A nanobody against a FeoA-like domain

The binder covers a largely nonpolar surface on a ferrous iron transporter FeoA-like domain-containing protein from Alphaproteobacteria. This surface combines strands, a proline-bearing loop and parts of nearby helices. All structures and outcomes here are model predictions, untested by experiment.

Target sequence: MLLSEMKKGAAGRISAISAEDPLIEAKLREIGFAENDAVELAHIGPLGRTPVCVRLNRTLIALRLDEAKAISVSLDP

Starting nanobody: QVQLVETGGGLVQPGGSLRLSCAASGFIFHNSISGWARQVPGKGLEWVSYIIPDGFINYQDSVKGRFTISRDNAKSTVYLQMNSLKPEDTAVYYCATFALDEDDDDDDDSWGQGTQVTVSS

Computed backbone of the complex, before any changes:
Amino acid sequence: MLLSEMKKGAAGRISAISAEDPLIEAKLREIGFAENDAVELAHIGPLGRTPVCVRLNRTLIALRLDEAKAISVSLDP
Amino acid sequence: QVQLVETGGGLVQPGGSLRLSCAASGFIFHNSISGWARQVPGKGLEWVSYIIPDGFINYQDSVKGRFTISRDNAKSTVYLQMNSLKPEDTAVYYCATFALDEDDDDDDDSWGQGTQVTVSS
Repeated sequence: MLLSEMKKGAAGRISAISAEDPLIEAKLREIGFAENDAVELAHIGPLGRTPVCVRLNRTLIALRLDEAKAISVSLDP
Repeated sequence: QVQLVETGGGLVQPGGSLRLSCAASGFIFHNSISGWARQVPGKGLEWVSYIIPDGFINYQDSVKGRFTISRDNAKSTVYLQMNSLKPEDTAVYYCATFALDEDDDDDDDSWGQGTQVTVSS
């Protein structure tokens, strides 16, 4: 499931990071996203369901839609 | 009950600078996402930049390196410094803020009335 498709309060672990634009993947890696990291969807913004606000290791990060679409998540049970 | 007042718009020539300000009243700013969206003629409303309580900042690619967002929590004010302005930056700029609360009450989002920025010779 893409991070951009998650509902508020859903949590899981990053399974993949991949984007057509390699600059997006590089930015996400620089921010600190990595496979097997825990994430929670904290908030969905008011404009086109953006920003996508995700909690990564207790840090809040607000992603654009193209950035959120690059992150695949395996939801927790 | 939350009110946002934008100031700083106007007419500037290409290469010029403007500073937008957004003063918020009626709420505590420290647990909110704040930012700027714009309505470019012939295009939909789009995010320009936003800042979260921890200081994380994101920009639209077309403005990165030219625009700088900042926030003064003591003054409940968000700023957008716009340098090296181009005709394609011409738009109505809206300030927005939304709280990071645990309730999914989407009607609590706050938007300003907008300020016109026109970049033309």

Positions are numbered sequentially along each chain, without an antibody numbering scheme. Mutations are always in the binder, and each variant is built on and compared with the current lead, initially the starting nanobody.

Variant 1. The mutations are I to F at position 33 in CDR1, plus F to M at position 98 and L to M at position 100 in CDR3. On the target, I33 grazes C53, F98 covers H43, G45, P46 and P51, and L100 meets H43 and L60. Are they tolerated without loss of predicted affinity? Result: Yes, predicted affinity even improves, and this becomes the current lead. F33 rests on target P46 and P51, M98 on G45 and P46, and M100 on H43 and C53. Binder I52 also gains target A62, and W111 gains L47. An aromatic ring against prolines is a plausible benefit, though the mutations share the credit.

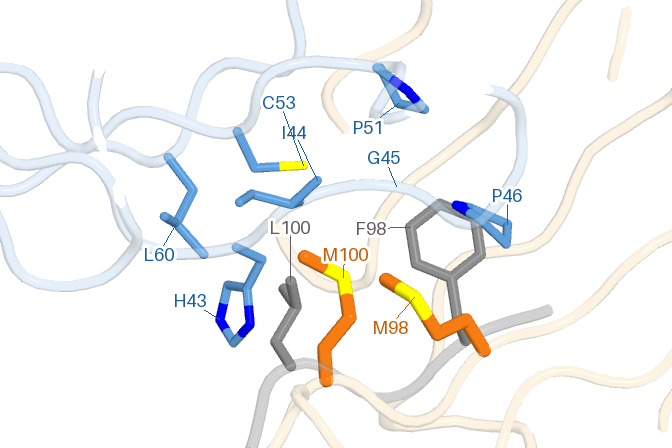
F to M at position 98 and L to M at position 100 near target H43, G45, P46 and C53, with old side chains gray, new ones orange and target residues blue. Each close-up shows one of several predicted models, with close polar atoms joined by dashes; the description keeps to bonds found in a majority of the models.

Variant 2. CDR2 receives D to Y at position 54, F to M at position 56 and N to D at position 58. D54 touches target L60, and F56 lies against I31, I61 and A62. N58 contacts target R64 and hydrogen bonds to K27, E67 and the A62 backbone. How is the interaction altered? Result: The predicted interaction is greatly diminished. No reliable pose emerges, so blame is hard to assign, but losing both an aromatic ring and a hydrogen-bonding amide may be costly.

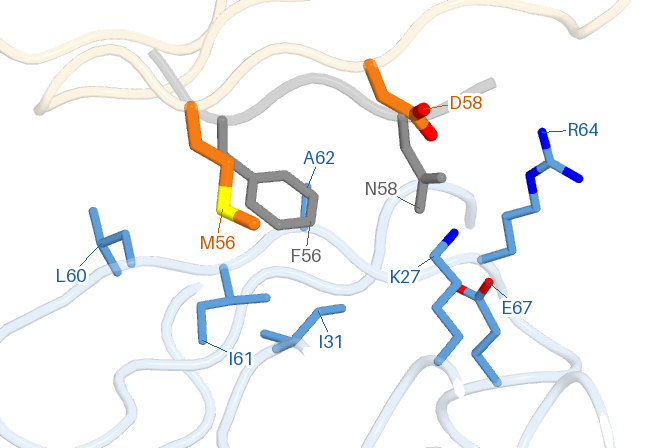
F to M at position 56 and N to D at position 58 near target K27, I31, A62 and E67.

Variant 3. D to S at position 103 changes a CDR3 residue that only brushes target K8. Does binding drop? Result: Yes, predicted binding drops sharply. The S103 backbone hydrogen bonds to target K8, which also forms a salt bridge with binder D107. However, binder Y50 loses its bond to the target's A62 backbone, and F56 leaves I31 and I61. These losses probably outweigh the gains, though why they occur so far from the mutation is unclear.

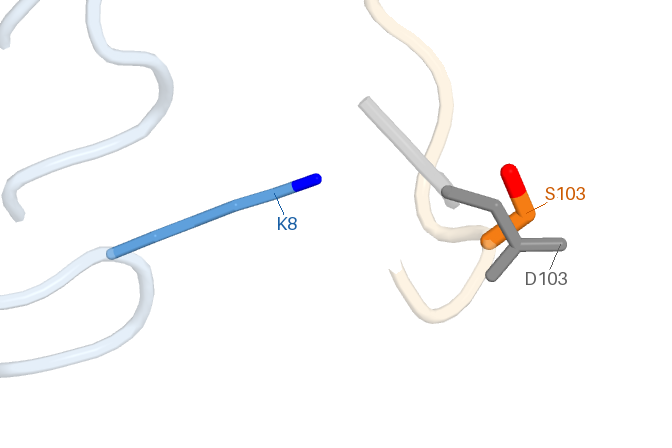
D to S at position 103, with target K8.

Variant 4. F to I at position 33 replaces the ring on target P46 and P51, while D to Y at position 104 changes a CDR3 residue without lasting target contact. True or false: the binder no longer binds as well as the current lead? Result: True, it is predicted to bind far less well, and its placement is uncertain. Isoleucine may cover the prolines poorly, but the new tyrosine could also be responsible.

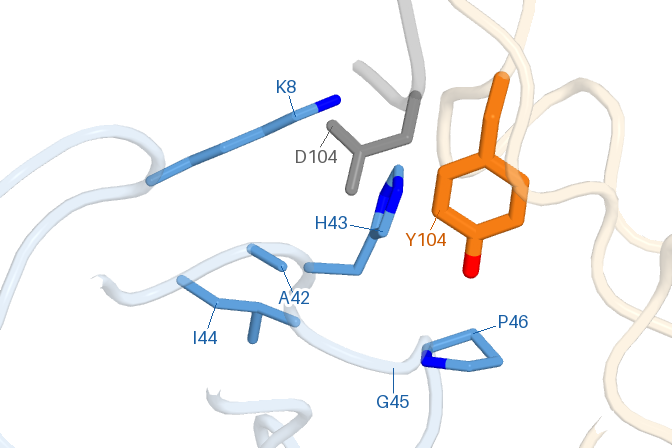
D to Y at position 104, with target K8 and residues A42 through P46.

Variant 5. F to L at position 56 is paired with M to S at position 100. F56 contacts target I31, I61 and A62, and M100 contacts H43 and C53. Would this variant be preferred for engaging the target? Result: No, the current lead is predicted to bind much better. The variant has no dependable pose. Both side chains shrink, which may leave nonpolar surface uncovered in separate places.

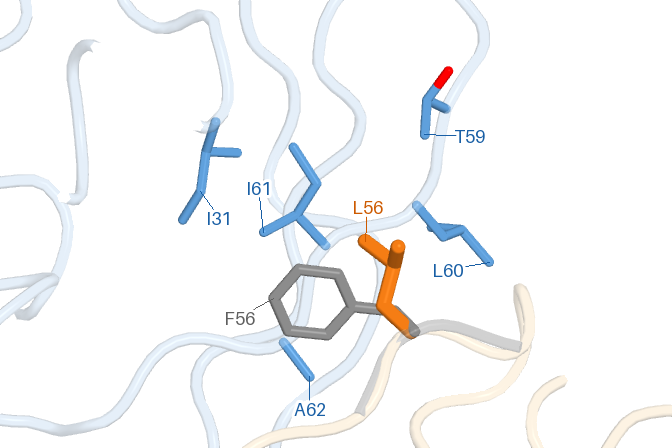
F to L at position 56 near target I31, I61 and A62, with the variant laid onto the earlier design's pose.

Variant 6. Y to W at position 59 changes a CDR2 residue whose backbone hydrogen bonds to target R64. Is it tolerated without loss of predicted affinity? Result: Yes, predicted affinity rises, making this the current lead. W59 keeps the backbone bond, and binder D61 is no longer close to the like-charged target D66. Relief of that repulsion may help, as the tryptophan itself adds no evident contact.

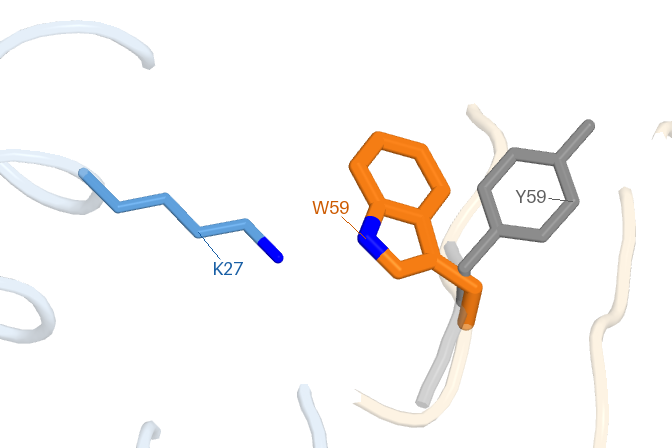
Y to W at position 59, with target K27.

Variant 7. CDR2 takes Y to F at position 50 and F to A at position 56. Y50 sits against target P51 and A62 and hydrogen bonds to the A62 backbone, while F56 covers I31, I61 and A62. What happens to the interaction? Result: It is predicted to weaken greatly, with no trustworthy pose. Removing the tyrosine hydroxyl, the ring at position 56, or both could explain this.

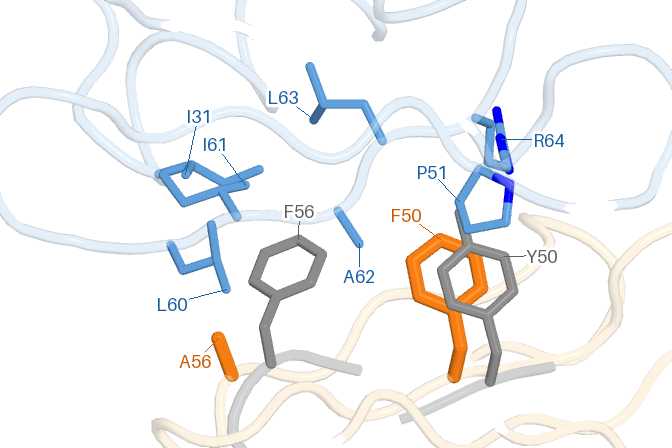
Y to F at position 50 and F to A at position 56 near target I31, P51, I61 and A62.

Variant 8. This combines D to E at position 54, F to A at position 56 and N to Q at position 58. D54 hydrogen bonds to the target's L60 backbone, F56 occupies the patch around I31, and N58 bonds to K27, E67 and A62. Does binding fall? Result: Yes, predicted binding falls steeply, and no convincing complex forms. The longer polar side chains may overshoot their partners, though the missing ring could suffice.

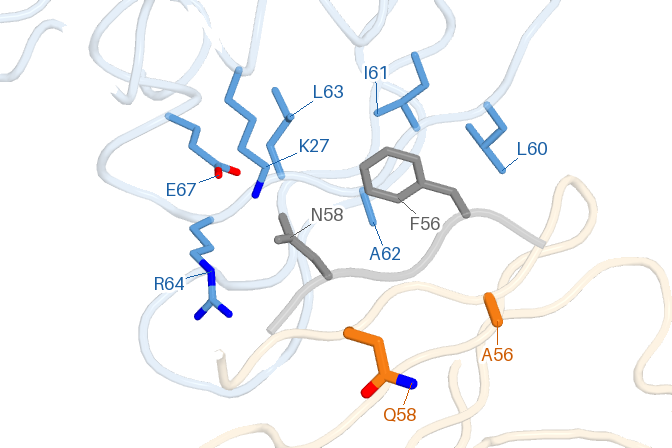
N to Q at position 58 and F to A at position 56 near target K27, I61, A62 and E67.

Variant 9. N to D at position 58 now comes alone, replacing the amide that bonds to target K27, E67 and the A62 backbone and touches R64. True or false: binding is weaker than with the current lead? Result: True, predicted binding is far weaker, and the pose is unreliable. Aspartate is similar in size but cannot donate hydrogen bonds, and it would put negative charge near target E67. The site probably needs the amide's ability both to donate and to accept.

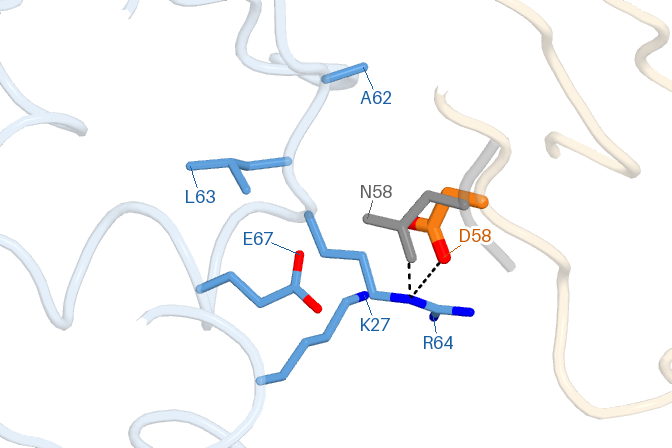
N to D at position 58 among target K27, A62, R64 and E67.

Variant 10. S to N at position 34 in CDR1 joins D to G at position 54 and N to D at position 58. S34 has no stable target contact, D54 bonds to the target's L60 backbone, and N58 to K27, E67 and A62. Would this be preferred over the current lead? Result: No, the lead binds far better in the predictions, and the variant finds no credible pose. D58 alone is enough for such a loss, so little can be learned about the other mutations.

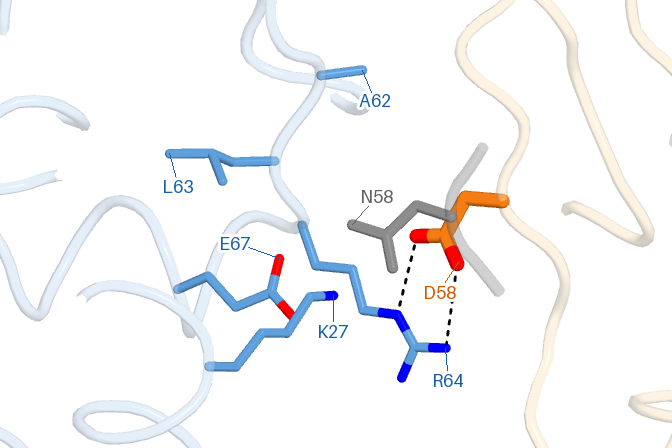
N to D at position 58, shown with target K27, A62, L63, R64 and E67.

Variant 11. M to L at position 100 restores the starting residue where methionine touches target H43 and C53. Is it tolerated without loss of predicted affinity? Result: Yes, predicted affinity is essentially unchanged, and the lead keeps M100. L100 retains target H43 but not C53. That contact therefore seems dispensable, and the gain in variant 1 more likely comes from position 33, position 98 or both.

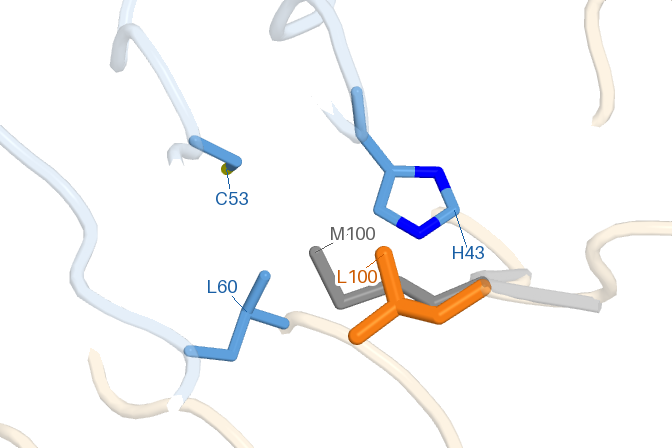
M to L at position 100 near target H43, C53 and L60.

Variant 12. Y to G at position 50 and F to E at position 56 replace the rings lying on target P51, A62, I31 and I61. How does the interaction respond? Result: The modelled interaction is much diminished. Neither new residue holds a contact, and the binder shifts. Binder N31 reaches target L60, I57 reaches A62, and W47 bonds to the L47 backbone. Meanwhile binder F33 loses target P46, I52 loses L60, and N58 loses K27. Glycine and a charged glutamate presumably cannot seat the binder on this nonpolar surface.

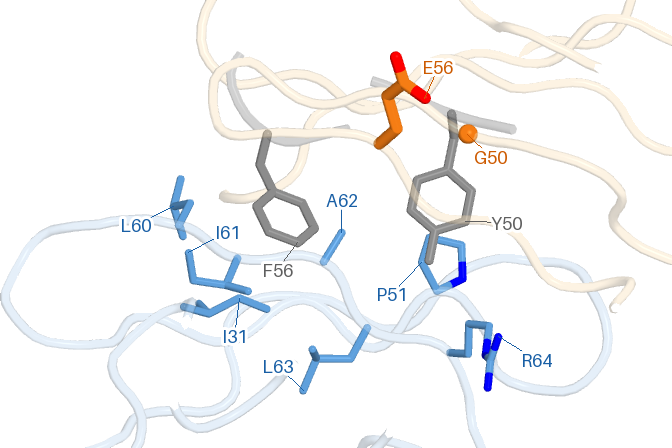
Y to G at position 50 and F to E at position 56 near target I31, P51, I61 and A62.

Variant 13. N to L at position 58 puts a hydrocarbon side chain in place of the amide bonded to target K27, E67 and A62. Does binding drop? Result: Yes, predicted binding drops heavily, leaving no well-defined pose. Leucine is uncharged, so repulsion cannot explain every loss here. Like aspartate, it lacks a side-chain hydrogen bond donor, which points again to the amide.

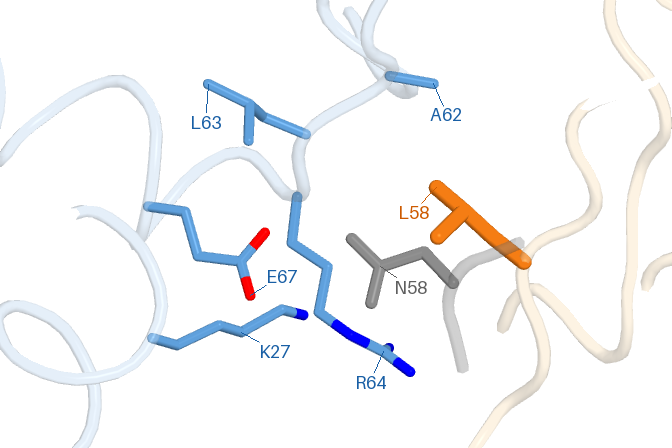
N to L at position 58 among target K27, A62, R64 and E67.

Variant 14. CDR3 receives D to S at position 106 and D to H at position 107. D106 grazes target K8, and D107 has no persistent contact. True or false: the variant binds less well than the current lead? Result: False, it is predicted to bind about as well, and the lead stays. Neither new residue settles on the target, suggesting that these positions contribute little.

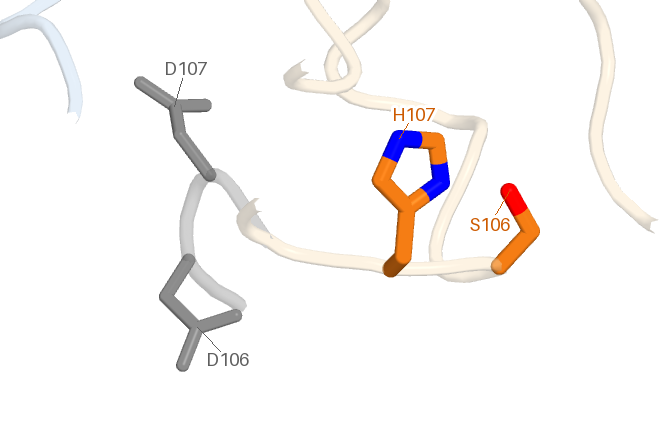
D to S at position 106 and D to H at position 107, with the old binder laid onto the new pose and no target residue close enough to draw.

Variant 15. N to D at position 58 comes with D to S at position 101 and D to E at position 106. N58 bonds to target K27, E67 and A62, while in CDR3 D101 skims H43 and D106 skims K8. Would this variant be preferred? Result: No, the current lead is expected to bind much better. D58 only brushes target R64, and E106 has no lasting contact. The S101 backbone bonds to target K8 and binder M98 gains H43, but Y50 loses its A62 bond and F56 loses I31 and I61. Gains in CDR3 apparently cannot offset a loosened CDR2.

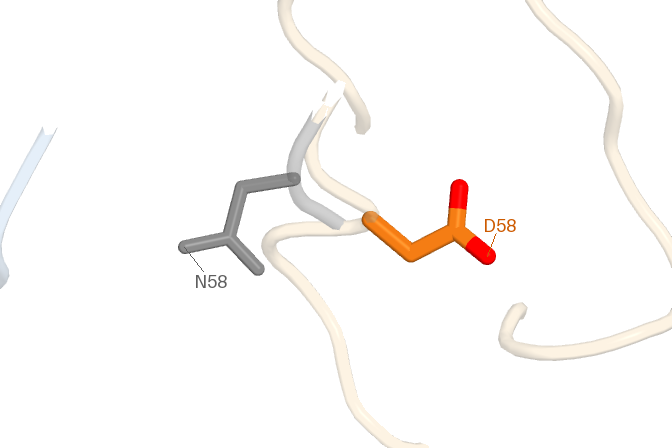
N to D at position 58, with the old binder laid onto the new pose and no target residue near enough to show.

Variant 16. The mutations are F to L at position 33, D to L at position 54 and M to A at position 98. On the target, F33 covers P46 and P51, D54 bonds to the L60 backbone, and M98 lies along I44, G45 and P46. Are they tolerated without loss of predicted affinity? Result: No, much predicted affinity is lost, and the pose is in doubt. Smaller residues may leave the proline loop poorly covered, though position 54 could also matter.

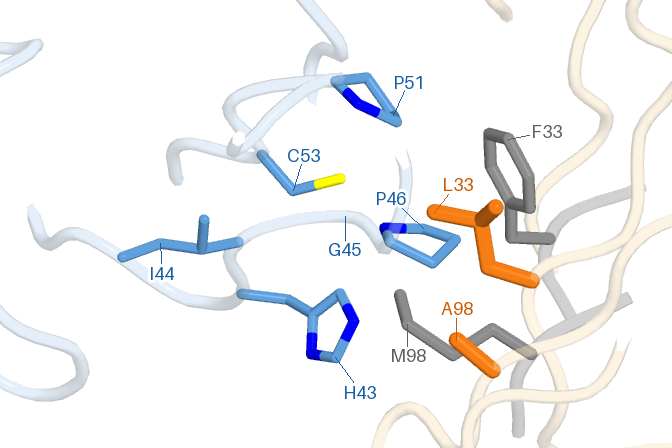
M to A at position 98 and F to L at position 33 near target I44, G45, P46 and P51.

Variant 17. I to L at position 52 in CDR2 accompanies D to S at position 109 in CDR3. I52 rests on target L60, I61 and A62, and D109 on P46. How is the interaction altered? Result: The predicted interaction is enhanced, and this becomes the current lead. Both new residues keep the same partners, while binder N58 stops pressing on target R64. The contacts do not explain the gain. Leucine may fit the strand better, or neutral serine may suit the proline better.

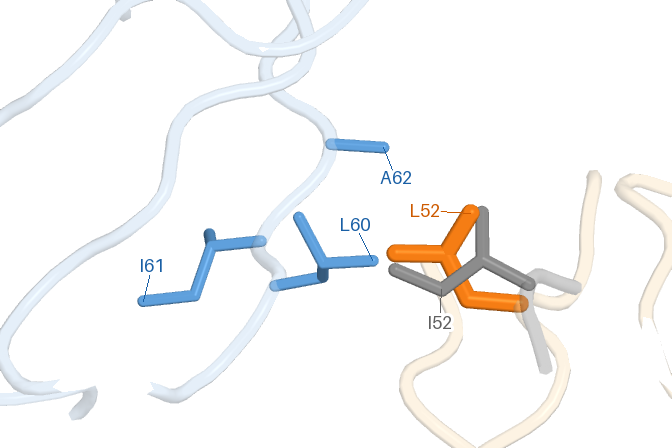
I to L at position 52 against target L60, I61 and A62.

Variant 18. CDR2 takes Y to D at position 50, D to S at position 54 and F to G at position 56. Y50 engages target P51 and A62, D54 lightly touches T59 and L60, and F56 covers I31, I61 and A62. Does binding drop? Result: Yes, predicted binding drops sharply, with no reliable placement. Removing both rings and adding charge at position 50 probably strips away central packing.

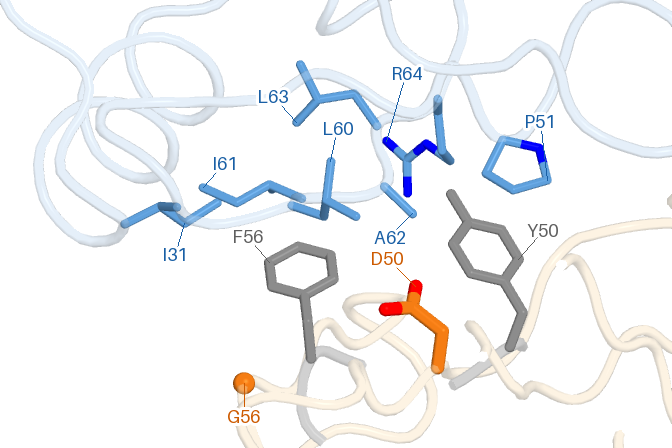
Y to D at position 50 and F to G at position 56 near target I31, P51, I61 and A62.

The best design overall is variant 17, which carries F33, L52, W59, M98, M100 and S109 from variants 1, 6 and 17. It is predicted to bind far better than the starting nanobody, with a confidently modelled interface.

Final sequence: QVQLVETGGGLVQPGGSLRLSCAASGFIFHNSFSGWARQVPGKGLEWVSYILPDGFINWQDSVKGRFTISRDNAKSTVYLQMNSLKPEDTAVYYCATMAMDEDDDDDDSSWGQGTQVTVSS

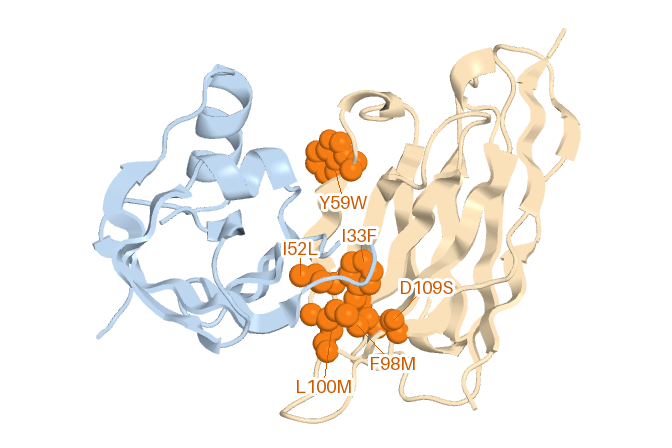
The whole final complex, with the target pale blue, the binder pale orange and side chains that differ from the start as orange spheres.

What does this target want from a binder? The predictions favor broad nonpolar coverage of its loop from G45 to P51, supplied by binder F33 and M98 together with framework L45, W47 and W111. Along the target strand from L60 to A62, they favor leucine at binder position 52, flanked by aromatic Y50 and F56, with the tyrosine also bonding to the backbone. Every variant replacing F33, Y50 or F56 fares much worse, although none changes one of them alone.

The clearest preference is for asparagine at binder position 58, bridging target K27, E67 and the A62 backbone. Nearby, the favored design holds target R64 through the W59 backbone and a salt bridge from framework D61. Position 100 accepts methionine or leucine against target H43, and positions 106 and 107 tolerate the changes tried together there.

The predictions argue against aspartate or leucine at position 58, small or charged replacements for the aromatic residues, and serine at position 103. New bonds to target K8 appear to be a poor exchange for the CDR2 contacts at the center of the interface.